A lone tryptophan sits at one edge of the binding site on large ribosomal subunit protein eL33 from the TACK group of archaea. The site stretches from there across isoleucine-bearing strands and glycines with accessible backbone to a pair of lysines.

Target sequence: MSITVLKGSTGIIINYRRAKHDQKTNEILIKFPGINSEKTAAKLIGKKIIWESPKGKRIKGKIVATHGKKGTLRARMEKGIPGEAIGGQVILY

Starting binder, a 64-residue minibinder: DIEYYFLNSMKYILMYLEYLRARREAGIADAADADDYELFSKIFELQLKRYEKYRKKREKKAAQ

Structure prediction before any mutation:
């Protein structure tokens, strides 16, 4: 099976990566539907993502590593992501 | 605004959950399907609770 991840593909933000401080919210965990292995997820490392707030503010980020063996990815965003972003979408661009 | 944001997230997740359900009914689901179903079901419930909170707040404002 060939998994092709193209521009416009959507992932879901599943959580922060262990924020220890009130304002550190720029590292997040992302799951793309259908990407379920570390090997497949690793192909996304280095790709750029964007999150759009309910008011249209856009925050860019980059996928930096795999997280675990079930396809979860770690991303670093250019700015902190608010709590309502959990469960929301990021778009590969 | 924020309500639209939660609704769009829920629509996307629901479409994927329905896809996974259809795969199971067709007999082609695998273990990864079950893992995804559990994960995205939990995220769907989170978004539903958030949506309901905002909808109730808007209903109270409209009743004023």
């Amino acid at each position: 099976m060939s998994i092709t991840v193209l521009k416009g593909s959507t992932g879901i933000i599943i959580n922060y990566r262990r924020a220890k401080h009130d304002q550190k919210t720029n590292e997040i965990l992302i799951k793309f539907p259908g990407i379920n292995s570390e090997k497949t997820a690793a192909k996304l490392i280095g790709k750029k993502i964007i999150w759009e707030s309910p008011k249209g503010k856009r925050i860019k980020g980059k996928i930096v590593a795999t997280h675990g063996k079930k396809g979860t990815l770690r991303a670093r965003m250019e700015k902190g992501i608010p709590g309502e972003a959990i469960g929301g979408q990021v778009i590969l661009y | 605004d924020i309500e639209y944001y939660f609704l769009n997230s829920m629509k996307y997740i629901l479409m994927y959950l329905e896809y996974l359900r259809a795969r199971r009914e067709a007999g082609i689901a695998d273990a990864a399907d079950a893992d995804d179903y559990e994960l995205f079901s939990k995220i769907f419930e989170l978004q539903l609770k958030r949506y309901e909170k905002y909808r109730k707040k808007r209903e109270k404002k409209a009743a004023q």

Every structure and binding outcome here comes from computation and interface scoring, with no experimental measurement behind it.

The binder lays two helices on the site. The first presents I2, Y5, N8, S9, Y12 and Y16, and the second presents A32, D35, D36, L39, F40, I43, Q47 and R50. Each design makes replacements in the working design, meaning the best binder so far, and is compared with it.

Design 1 combines I2V with F40N, and predicted affinity decreases sharply. Binder I2 rests against target P54, while F40 covers target I12, K31 and P33. Valine shortens the first contact, and asparagine puts a small polar amide on a largely nonpolar patch. The variant cannot be placed reliably on the target. Losing the ring is a plausible cause, though the two replacements are not separated.

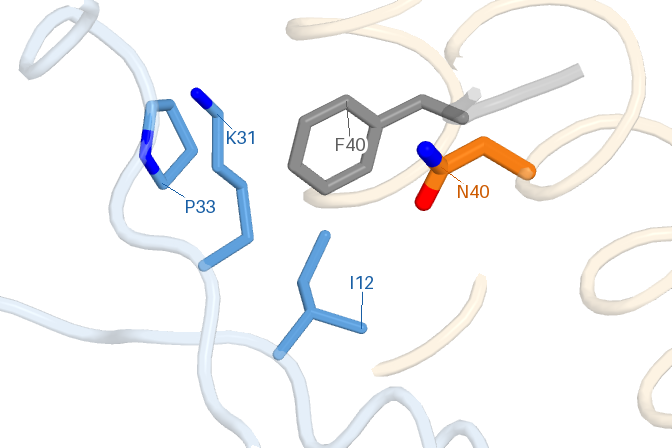
F40N, with the old side chain in gray, the new one in orange, and target I12, K31 and P33 in blue. The close-ups each come from a single predicted structure, whose polar contacts are dashed; the description keeps to bonds found in a majority of the models.

Design 2, with D1F and Q47Y, scores far below the working design. Binder D1 only grazes target P54, and Q47 lies against target G87. Glycine lets a helix approach closely, so there may be too little room for a tyrosine ring. No dependable binding mode emerges, however, and the terminal phenylalanine could also contribute.

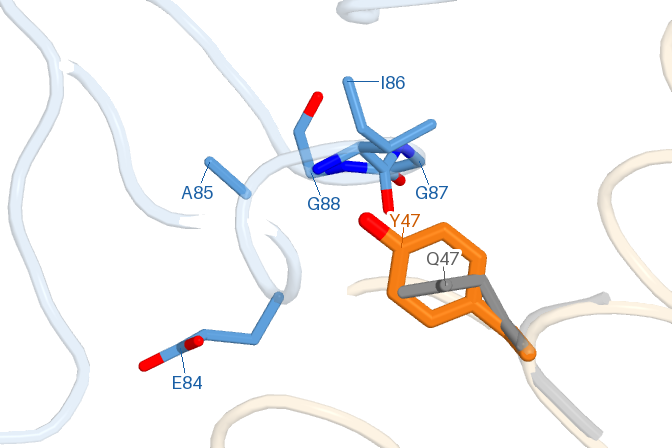
Q47Y, overlaid on the earlier pose, with target E84, A85, I86, G87 and G88.

D36I and F40Y make design 3 far inferior by the score. Binder D36 forms a salt bridge with target K31 and a hydrogen bond with target N36, neither of which an isoleucine side chain can supply. Tyrosine keeps the ring of F40 but adds a hydroxyl that may lack space or a partner near target I12 and P33. Either change could explain why the complex becomes uncertain.

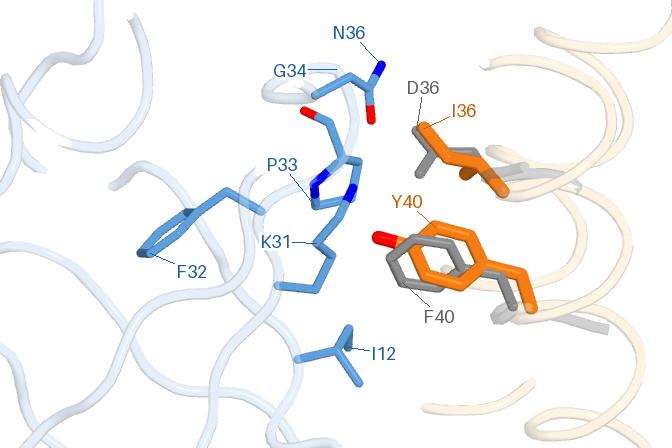
F40Y and D36I, overlaid on the earlier pose, with target I12, K31, F32, P33, G34 and N36.

Design 4 carries K57R alone and scores about level with the working design. Neither lysine nor arginine keeps a lasting hold on the target from this far along the second helix, and the charge is the same. Binder L46 picks up a contact with target I86, to no evident benefit. The replacement is not kept.

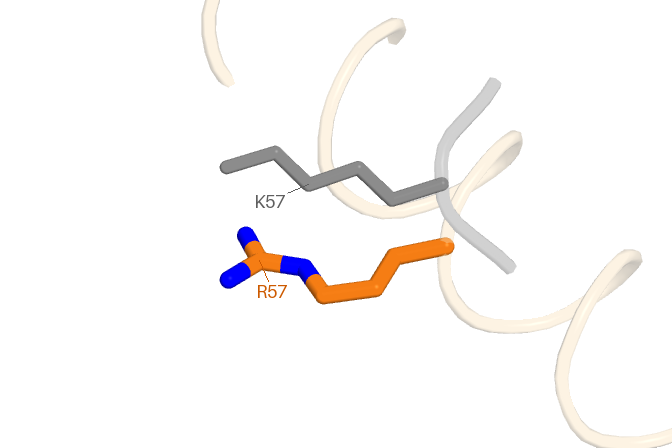
K57R, with no target residue near enough to be drawn.

With I2K and F40K in design 5, predicted affinity decreases greatly. Both replacements put a charge where a hydrophobic side chain meets the target, at target P54 for I2 and around target I12 and P33 for F40. The lysine at binder position 40 would also lie near target K31. Burial of charge and repulsion are reasonable suspects, but there is no trustworthy pose in which to check them.

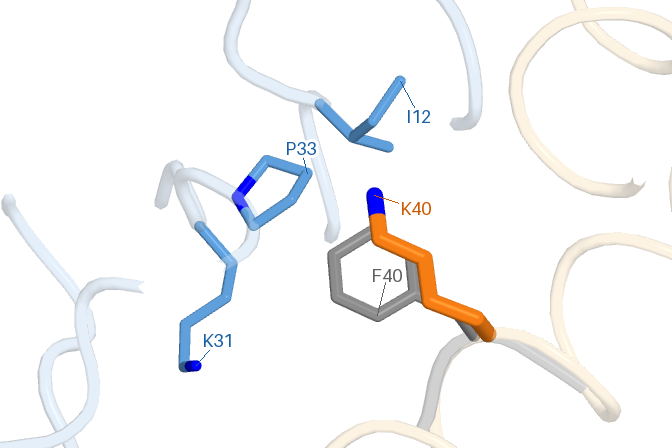
F40K, overlaid on the earlier pose, with target I12, K31 and P33.

Design 6 introduces Y12L, and predicted affinity is essentially unchanged. Binder Y12 lies across target T10, I12, P33 and Q89 and hydrogen bonds to the T10 backbone. Leucine retains the packing on T10, I12 and P33, while nearby binder residues Y5 and N8 rearrange their contacts. This suggests that nonpolar coverage matters more here than the tyrosine's hydrogen bond. The working design keeps Y12.

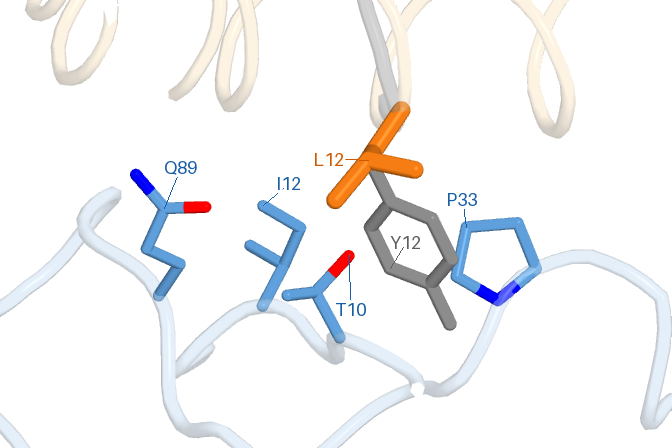
Y12L, with the old binder overlaid on the new pose, beside target T10, I12, P33 and Q89.

Design 7 pairs I2L with I43E and scores far below the working design. Leucine is a conservative change beside target P54. Glutamate is more drastic, because binder I43 sits on target I12, I14 and G87, where a carboxylate would shed water without gaining a countercharge. That seems the likelier reason the binder finds no convincing position, although it is not tested alone.

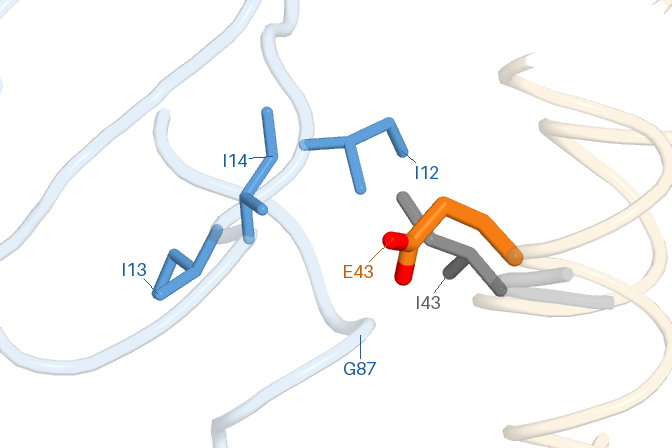
I43E beside target I12, I13, I14 and G87.

In design 8, N8L and S9E give a binder that is inferior by the score. Binder N8 bonds to target Q89 through its backbone, which leucine could in principle still do. The small S9 bonds to the backbone of target G87, and a longer, charged glutamate probably fits that close approach poorly. The modelled complex is too uncertain to show which replacement matters.

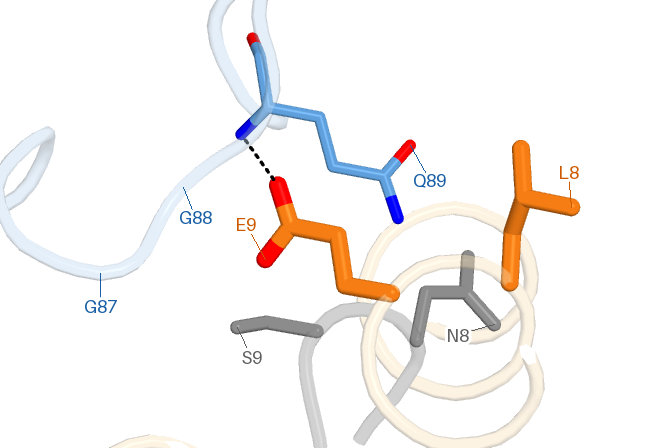
S9E and N8L beside target G87, G88 and Q89.

Design 9 makes the replacements Y12T and R50V, and predicted affinity decreases. Threonine offers much less surface than tyrosine to the patch around target I12 and P33. Valine cannot reproduce the hydrogen bonds from binder R50 to the backbone of target G83 and I86. Both helices thus stand to lose contacts, and no reliable pose results.

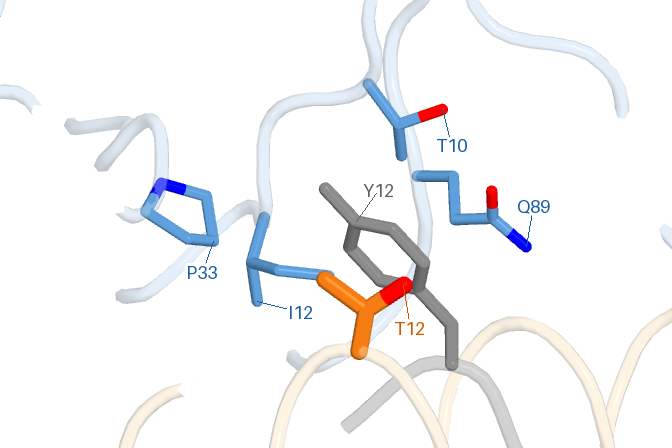
Y12T beside target T10, I12, P33 and Q89.

Design 10, with Y12F and A32G, scores above the working design and takes its place. Phenylalanine gives up the hydrogen bond to target T10 but still covers target T10, I12, P33 and Q89. Glycine at binder position 32 leaves only a faint contact with target N36, and binder D36 gains a hydrogen bond to the backbone of target G34. The patch may prefer a ring without a hydroxyl, or the smaller residue may let the second helix settle. Both replacements carry forward, with the credit unresolved.

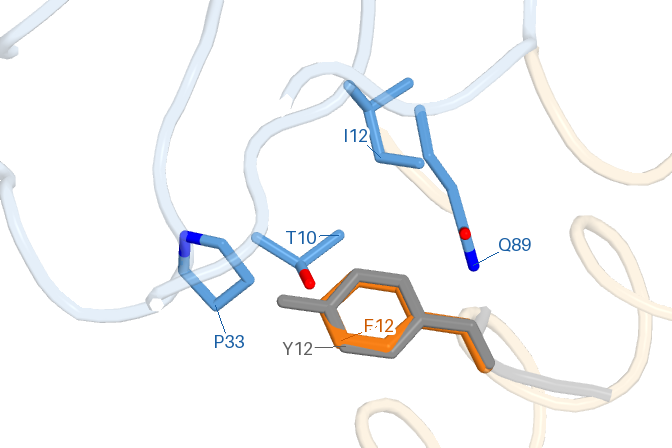
Y12F beside target T10, I12, P33 and Q89.

F12D and R50E come together in design 11, where predicted affinity decreases steeply. Aspartate swaps the ring over target I12 and P33 for a short, charged group. Glutamate cannot donate hydrogen bonds to target backbone carbonyls as arginine can. Both changes look chemically mismatched, and the binder has no well-defined placement.

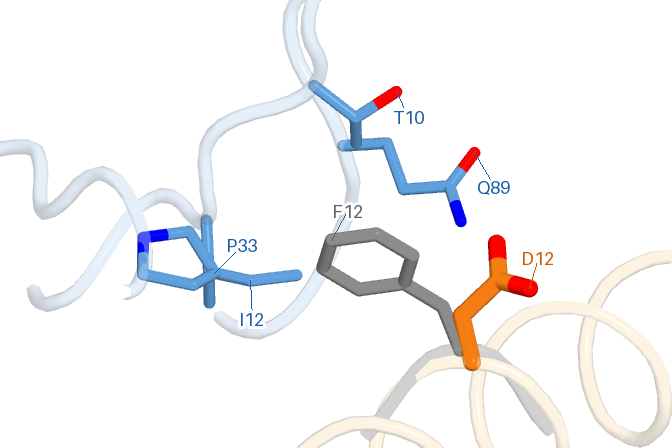
F12D, overlaid on the earlier pose, with target T10, I12, P33 and Q89.

Design 12 tests R50V by itself and is far inferior by the score. Binder R50 reaches the backbone of target G83 and I86, at the end of a short helix where carbonyls can welcome a positive donor. Valine has neither the reach nor the donor groups. Since this replacement alone leaves the complex uncertain, the arginine appears to be an anchor.

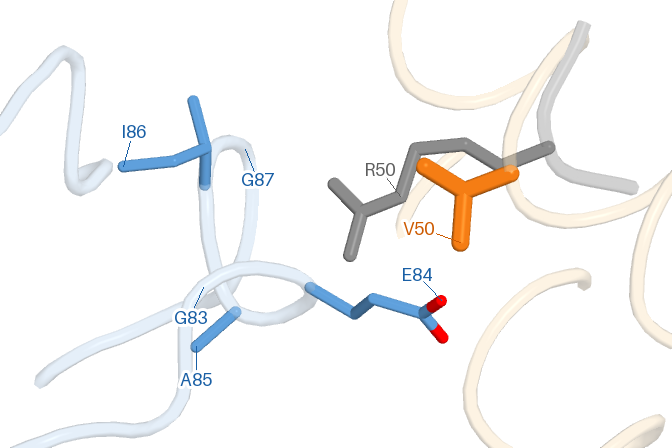
R50V beside target G83, E84, A85, I86 and G87.

With I43F in design 13, predicted affinity increases. Phenylalanine meets the same target residues as isoleucine, namely I12, I14 and G87, and its broader face probably covers them more fully. Elsewhere, binder D36 gains a hydrogen bond to target N36, while binder Y5, D35 and F40 lose packing against target E84, K70 and K31, respectively. The gain belongs to this single replacement, and the variant becomes the working design.

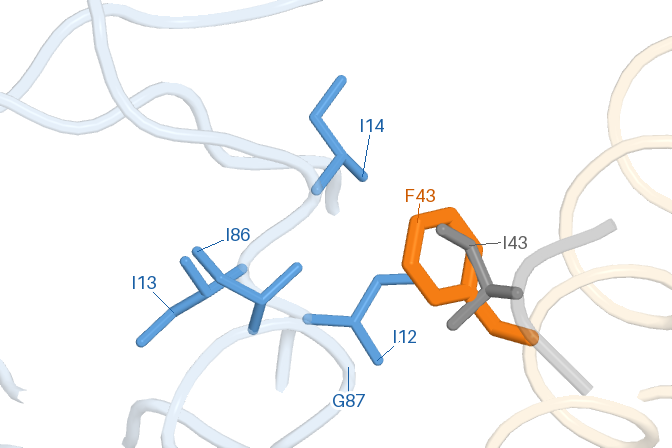
I43F beside target I12, I13, I14, I86 and G87.

Design 14 carries N8P and D35H and scores far below the working design. Histidine makes fuller contact with target K70 than aspartate does, but proline loses the backbone hydrogen bond to target Q89. Although binder Y5 and S9 find new contacts, D1 and I2 lose their hold on target P54, and Y5 loses its hydrogen bond to target W51. The pattern is consistent with proline distorting the first helix, without ruling out a cost from histidine.

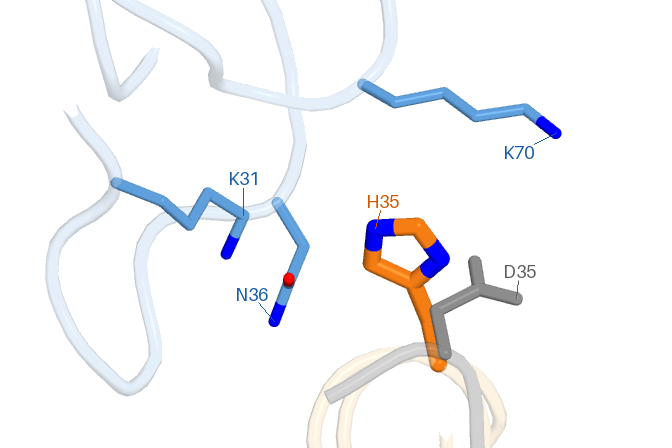
D35H beside target K31, N36 and K70.

Y16M and F43I in design 15 bring a large decrease in predicted affinity. Binder Y16 rests on target P33 and bonds to the backbone of target G34, and methionine lacks both its ring and its hydroxyl. F43I undoes the earlier gain over target I12 and I14. Isoleucine supports a defined complex in earlier designs, so the lack of one here suggests that losing Y16 adds to the damage.

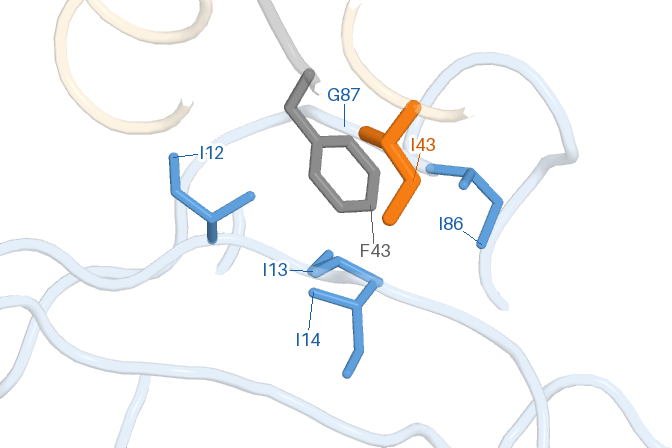
F43I beside target I12, I13, I14, I86 and G87.

Design 16, with D1E and D36E, is much inferior by the score. Binder D36 ties together target K31, G34 and N36 through a salt bridge and hydrogen bonds, whereas E36 merely brushes target K70. The first binder residue also loses its backbone bond to target P54. The binder shifts, with N8 trading its bond to target Q89 for one to target T10. Both charges are preserved, so side-chain length is the likely problem, most plausibly at position 36.

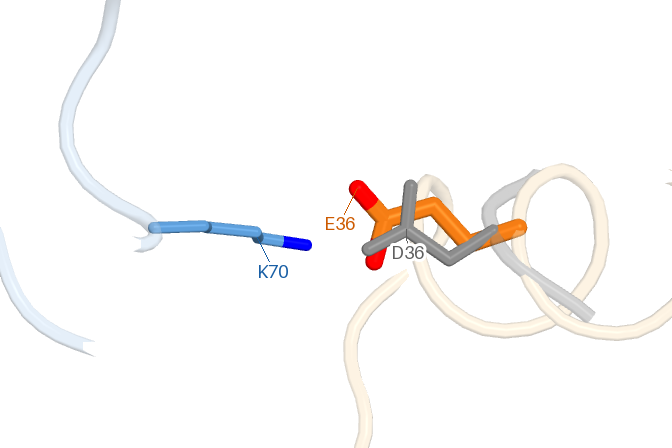
D36E, with the old binder overlaid on the new pose, beside target K70.

Design 17 has the single replacement F43R, and predicted affinity decreases sharply. Arginine still lies on target I12 and I14 and even bonds to the I14 backbone, but it loses contact with target G87. Binder F40 regains target K31, while D36 loses its bond to target N36. The new hydrogen bond apparently cannot repay the cost of putting a charge on this hydrophobic surface.

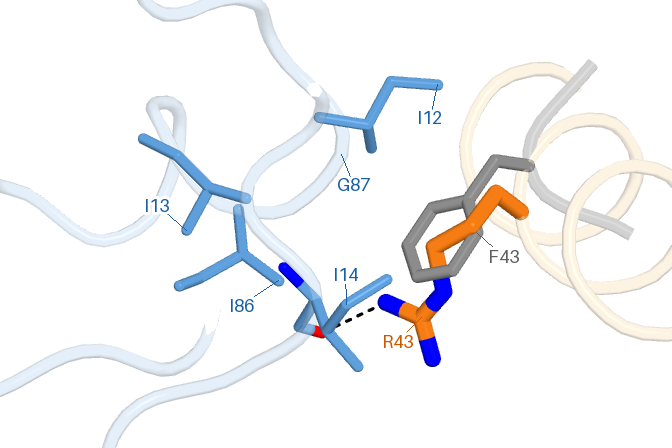
F43R beside target I12, I13, I14, I86 and G87.

Design 18 combines D1S with F6L and scores above the working design, so both replacements are kept. Serine makes the same backbone-to-backbone hydrogen bond with target P54 as aspartate, and neither residue at binder position 6 touches the target consistently. The contacts do not explain the gain.

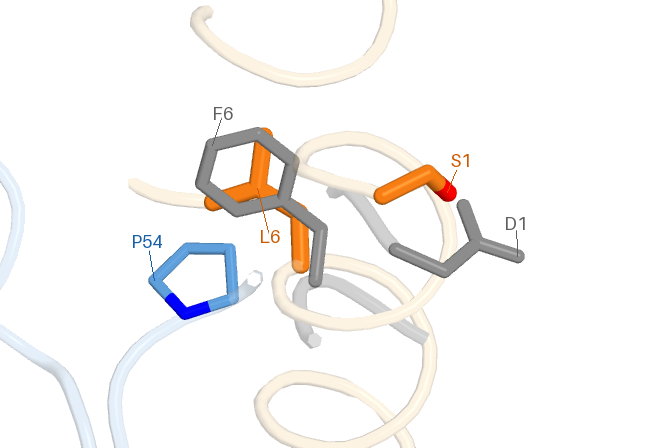
D1S and F6L, with target P54.

Design 18 is the best overall. It carries D1S, F6L, Y12F, A32G and I43F, scores far above the starting binder, and has a confidently predicted interface.

Final sequence: SIEYYLLNSMKFILMYLEYLRARREAGIADAGDADDYELFSKFFELQLKRYEKYRKKREKKAAQ

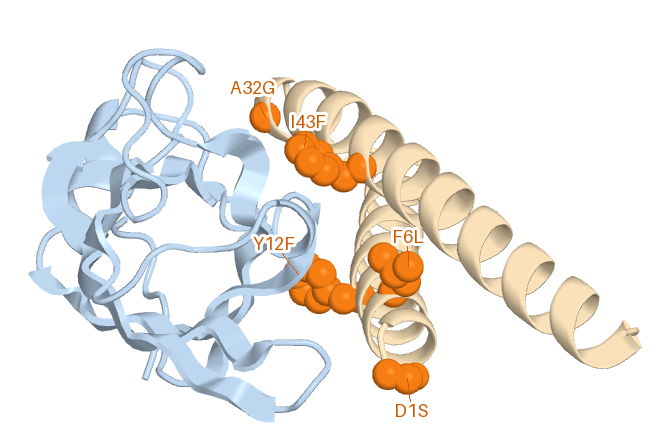
The final complex, with the target in pale blue, the binder in pale orange, and side chains that differ from the start as orange spheres.

The predictions favor a hydrophobic center built around target I12, with phenylalanine at binder positions 12, 40 and 43. The evidence is clearest at position 43, where phenylalanine scores above isoleucine and arginine far below phenylalanine. Position 12 also tolerates leucine or tyrosine. Every design that replaces F40 fares much worse, though each has a second replacement.

Around that center, the predictions favor polar groups with suitable reach: R50 for the target backbone at I86 and, on evidence from paired replacements, a short D36 for target K31, G34 and N36, a small S9 for target G87, and Y16 for target P33 and G34. The best design also keeps I2 and Y5 at the edge formed by target W51 and P54, and Q47 against target G87. The changes to avoid are charged or small polar residues in the hydrophobic center and loss of the arginine at position 50. Less certainly, the scores also argue against proline within the first helix and extra bulk at positions 9, 36 and 47.